An isoleucine sits on a loop of this target, just ahead of two glycines and a proline, offering a greasy side chain beside a stretch of open backbone. The target is a 4Fe-4S binding protein from Alphaproteobacteria, possibly just one domain of it.

Target sequence: MSHTFVISNDCLVQAGITCMSCRDACPEEAISMQPRIGGPFLPVLHQSACTGCGACVAPCPADAIHAVKKEPADA

The starting binder has 94 residues: PPSARELRDRRWARRHLRENREAFLFYERVLNAPERPSDEEIDLIRADVRRDNREFHAHLRINGISPRVAAAARRRMDRMAAAMLRRVEAARRR

Structure prediction before any mutation:
Amino acid sequence: MSHTFVISNDCLVQAGITCMSCRDACPEEAISMQPRIGGPFLPVLHQSACTGCGACVAPCPADAIHAVKKEPADA
Amino acid sequence: PPSARELRDRRWARRHLRENREAFLFYERVLNAPERPSDEEIDLIRADVRRDNREFHAHLRINGISPRVAAAARRRMDRMAAAMLRRVEAARRR
């Protein structure tokens, strides 16, 4: 069974607080920081690069990162 | 010879500078769009630049980046932020 992760709206960046703990923790560099207007950079998790290791989960100060089942592109 | 920690610090600082450079290039494209952004959007970009610079300094400290690496990174970030703020103010006046 394979799994990956999603970053929920509990992420501190949604409240305007700069945070990149998950980006720093990912050994596969599957999380990048994207610029936006009117707020700090958003973490974006690229599920195709994610190995499912979960290294990003514990460092998140808002516990915003959750495991989900990795769905095939075609059913 | 540089320690493993110093190499890590250089890598971290370069990555963080690159992200901020990409953000400022993005802001510049918005400011130079064929349709002028609203005054409200220009004011948001000003606030973004100031926050990005402040947070860059803070995160060098939070991550324990060595003084020599941090000082070089701060100087480069400050130059980028100052240049970006001048572009913001020029756009605001148009």

Its first helix meets the target's Met20, Arg23, Asp24 and Phe41, while its second lies along that loop, from Ile37 to Pro40. Structures and binding changes alike are computed, not measured. Each step mutates the best design so far and is compared with it.

How does E19W+E55L look for binding? Promising: predicted binding improves, and both mutations are kept. On the first helix, Glu19 had a salt bridge to the target's Arg23; Trp19 instead lies against the target's Cys19, Met20 and Ser21 and hydrogen-bonds to Asp24. On the second, position 55 moves from the target's Thr18 to Ile17, a natural partner for leucine. The binder also shifts, so its Arg18 pairs with the target's Asp24 and its Glu22 with Arg23, while its Trp12 and Arg15 lose their contacts.

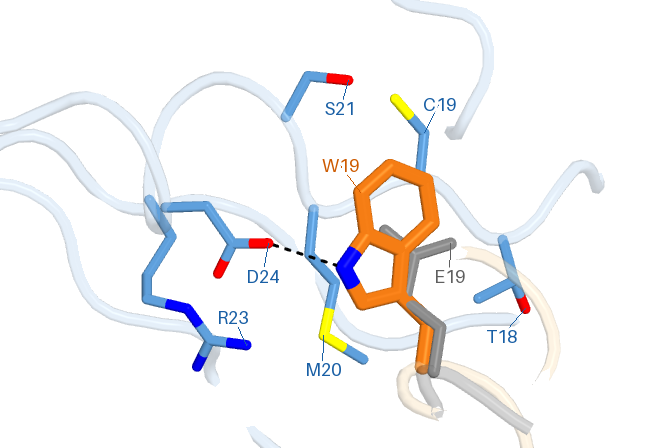
E19W near the target's Cys19, Met20, Ser21 and Asp24, with the old side chain gray, the new one orange and target residues blue. Dashes in these pictures mark polar contacts in a single prediction; some don't hold up in repeat predictions, and the text doesn't count them.

Is R18K+D48G worth pursuing? No, it is predicted to bind worse. The binder's Lys18 loses arginine's salt bridge to the target's Asp24 but stays near the like-charged Arg23. Its Gly48 has no side chain to replace aspartate's hydrogen bonds to the backbone of the target's Gly38 and Gly39. Either loss could matter.

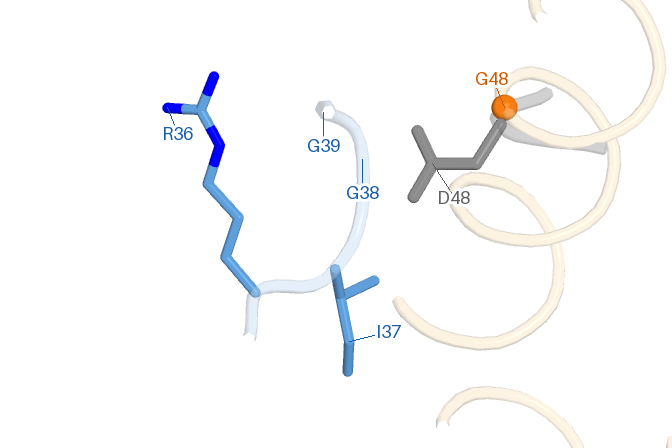
D48G beside the target's Ile37, Gly38 and Gly39.

Does W19M+E22Y tend to improve or spoil binding? It spoils predicted binding badly, leaving no reliable placement for the binder. Methionine cannot donate tryptophan's hydrogen bond to the target's Asp24, and tyrosine lacks the charge that paired with its Arg23, which may explain the result.

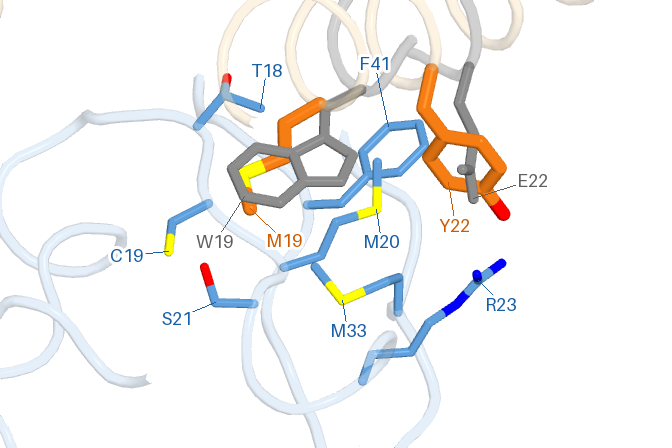
W19M+E22Y near the target's Cys19, Met20 and Arg23.

Where does D52E+L55I belong: stronger binder, weaker binder or no change? Weaker, by prediction. The binder's Asp52 only grazed the target's Thr18, and the longer Glu52 reaches Phe41. Ile55 rests on the target's Thr18 instead of Ile17, perhaps a poorer match for a hydrocarbon side chain.

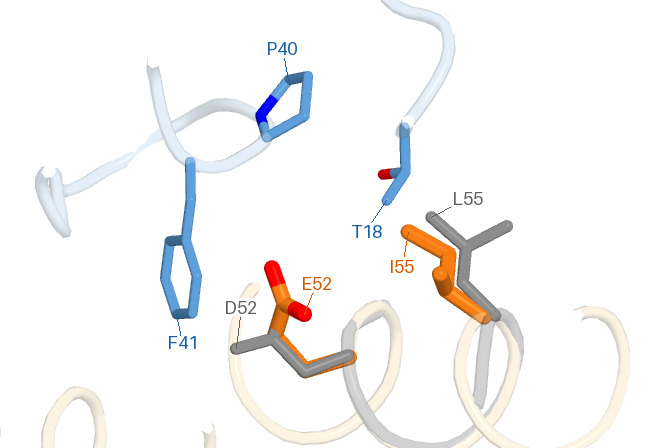
D52E+L55I near the target's Thr18, Pro40 and Phe41.

Would E22R+D48N make the binder better? Probably not; it looks far worse in the prediction, with no dependable pose. The binder's Arg22 puts a positive charge where glutamate paired with the target's Arg23, and Asn48 removes the charge facing the target's glycine backbone. Repulsion is a plausible cause, but the two effects cannot be separated.

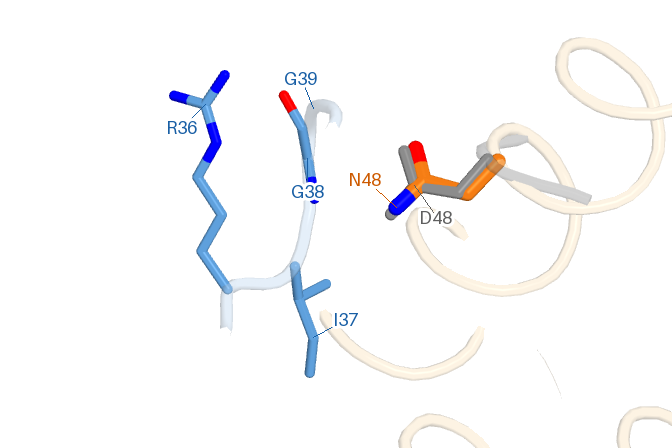
D48N beside the target's Ile37, Gly38 and Gly39.

Could F26L+R51K cost the binder some of its grip? Yes, the predicted grip loosens sharply, and the docking becomes uncertain. The binder's Phe26 lay against the target's Pro35, Arg36 and Phe41, while its Arg51 hydrogen-bonded to the backbone of Gly16. Leucine lacks the flat ring, and lysine has less reach and fewer ways to hydrogen-bond.

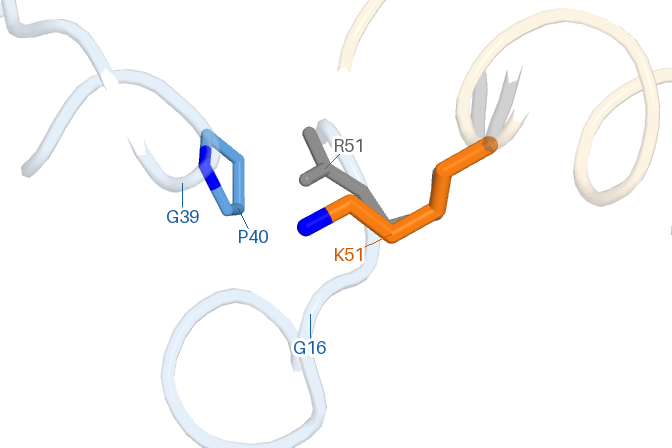
R51K near the target's Gly16, Gly39 and Pro40.

What about F26M+E41R? Poor; predicted binding deteriorates greatly, with no trustworthy pose. The binder's Glu41 only brushed the target's Ile37, so suspicion falls on the missing ring at 26, although the charge reversal could contribute.

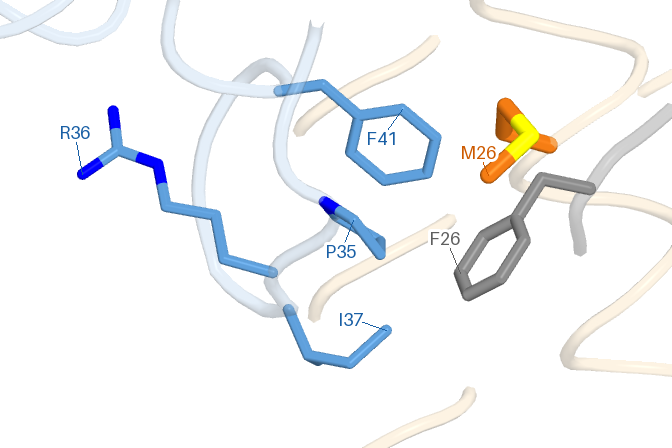
F26M near the target's Pro35, Arg36 and Phe41.

Is F26N+D48F worth following up? No, it is expected to bind far worse, and no clear pose emerges. A small amide replaces the ring against the target's Pro35 and Phe41, while a bulky ring replaces the carboxylate that accepted hydrogen bonds from its glycine backbone. Both seem mismatched.

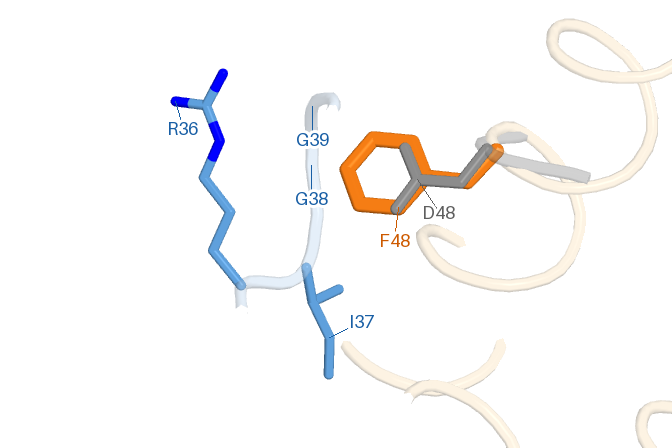
D48F beside the target's Ile37, Gly38 and Gly39.

Does F26Y+D52N help or harm? It helps predicted binding, and both mutations carry forward. The binder's Tyr26 preserves the ring's contacts with the target's Pro35, Arg36 and Phe41. Its Asn52 hydrogen-bonds to the target's Thr18, which aspartate hardly reached. That bond is an appealing explanation, though neither mutation is tested alone.

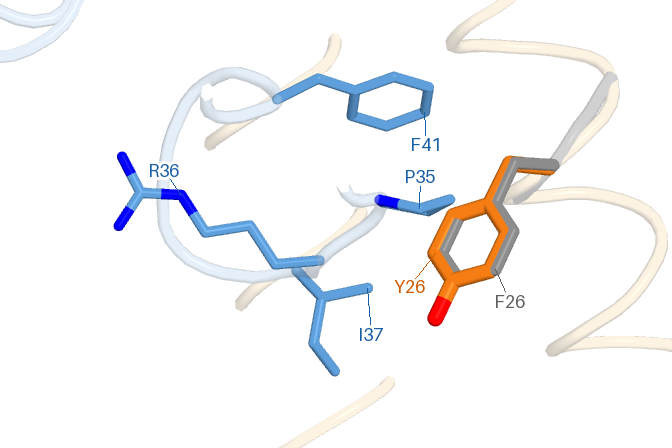
F26Y near the target's Pro35, Arg36 and Phe41.

Is W12K+L25A stronger, weaker or unchanged? Stronger in the prediction, so it becomes the best design so far. Neither of these first-helix positions touches the target consistently, before or after, so the contacts do not explain the gain.

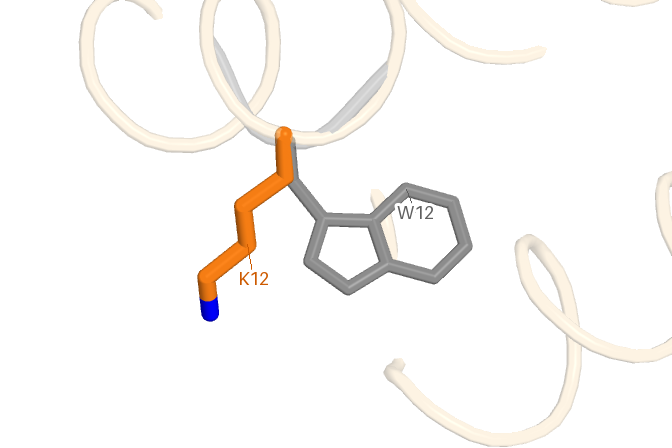
W12K, with no target residue close enough to draw.

Would Y26H+I45G be an improvement? Probably not; modelled binding is far worse, and the binder finds no convincing position. Histidine offers the target's Pro35 and Phe41 a smaller, more polar ring. Glycine removes the side chain that covered the target's Ile37 and may also weaken the second helix.

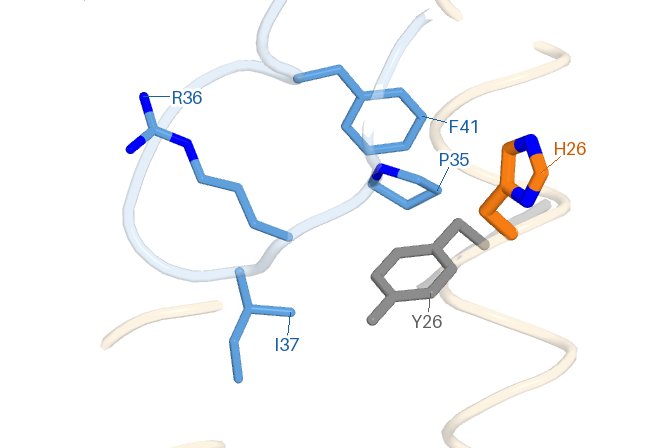
Y26H near the target's Pro35, Arg36 and Phe41.

Could Y26F+E41L loosen the grip? Yes, the computed grip weakens. The binder's Phe26 keeps tyrosine's partners and adds the target's Ile37, which binder position 41 touches as either glutamate or leucine. The contacts give no clear reason for the decline.

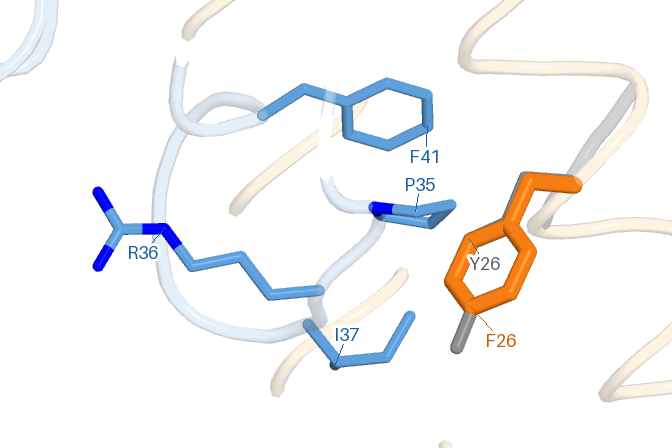
Y26F near the target's Pro35, Arg36, Ile37 and Phe41.

How does N53H+H57R look? Promising: predicted binding improves, and the pair is kept. Neither second-helix position makes steady contact with the target, before or after. Nearby, however, the binder's Arg51 settles against the target's Gly16, and its His59 gains contact with Ile17 and a hydrogen bond to the Thr18 backbone. The effect may be indirect.

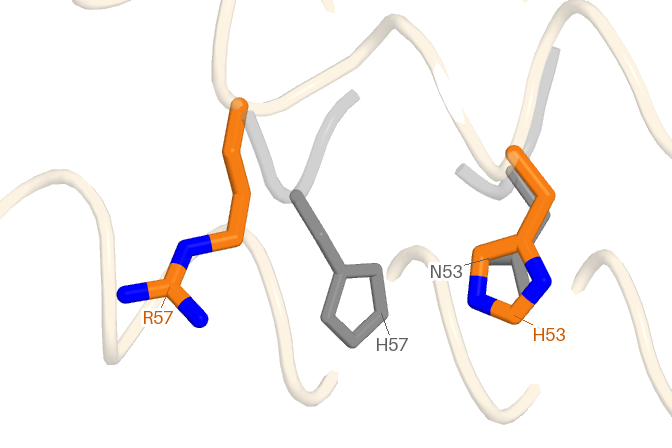
N53H+H57R, with no target residue close enough to draw.

Is Y27L+I62A worth pursuing? No, predicted binding falls steeply, and the pose is in doubt. The binder's Tyr27 only skimmed the target's Arg36 and Phe41, while its Ile62 rested on Leu12. Alanine probably gives up that hydrophobic contact, though losing tyrosine could also disturb the binder's own packing.

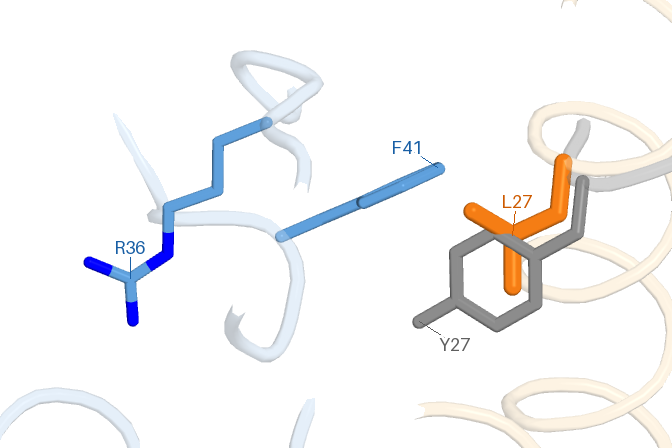
Y27L near the target's Arg36 and Phe41.

Does W19K+E22W improve or spoil binding? It severely spoils predicted binding, and no credible pose remains. Lysine removes the broad ring lying on the target's Cys19 to Ser21, while tryptophan at 22 removes the salt bridge to its Arg23. A tryptophan one helical turn away is apparently no substitute.

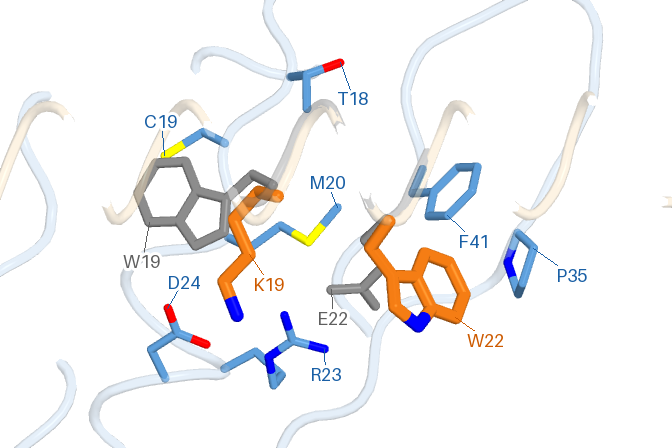
W19K+E22W near the target's Cys19, Met20, Arg23 and Asp24.

And is W19D+L55I stronger, weaker or unchanged? Far weaker, by prediction. The binder's Asp19 pairs with the target's Arg23, much as the original glutamate did, and its Ile55 again trades the target's Ile17 for Thr18. The binder shifts, its Glu22 losing the target's Met20 and Arg23 and its Tyr26 losing Phe41. The salt bridges formed in this pose do not appear to compensate.

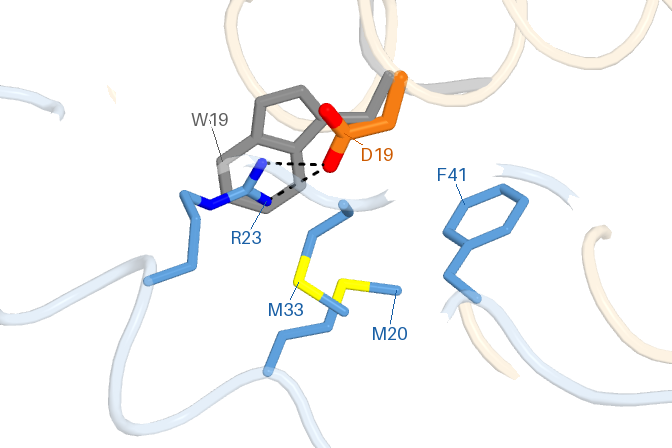
W19D near the target's Met20, Arg23, Met33 and Phe41.

The best design overall carries E19W+E55L, F26Y+D52N, W12K+L25A and N53H+H57R. It is predicted to bind far better than the starting design, with a confidently modelled interface.

Final sequence: PPSARELRDRRKARRHLRWNREAFAYYERVLNAPERPSDEEIDLIRADVRRNHRLFRAHLRINGISPRVAAAARRRMDRMAAAMLRRVEAARRR

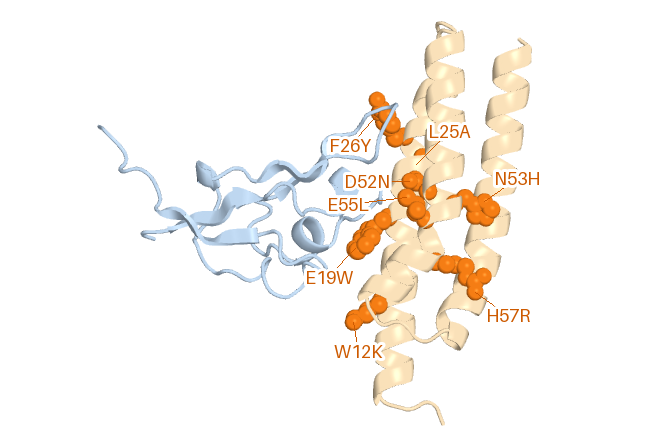
The final complex, with the target pale blue, the binder pale orange and the side chains that differ from the start as orange spheres.

So what does this target want? Mutations always came in pairs, so each preference is an inference. On the binder's first helix, the predictions favor tryptophan at 19, covering the target's Cys19 to Ser21 and bonding to Asp24. They favor Arg18 and Glu22 opposite the target's Asp24 and Arg23, and a large aromatic ring at 26, tyrosine in the best design, against its Pro35, Arg36 and Phe41.

On the second helix, they favor hydrophobic side chains at 44 and 45 over the target's Ile37, Leu55 on its Ile17, and Ile62 on its Leu12. The binder's Asp48, Arg51 and His59 supply hydrogen bonds to the target's loop backbone, and its Asn52 bonds to Thr18.

The predictions argue against replacing the binder's Trp19 or Asp48, removing the negative charge at 22, putting a smaller or nonaromatic side chain at 26, using isoleucine at 55, or trimming the hydrophobic side chains at 45 and 62.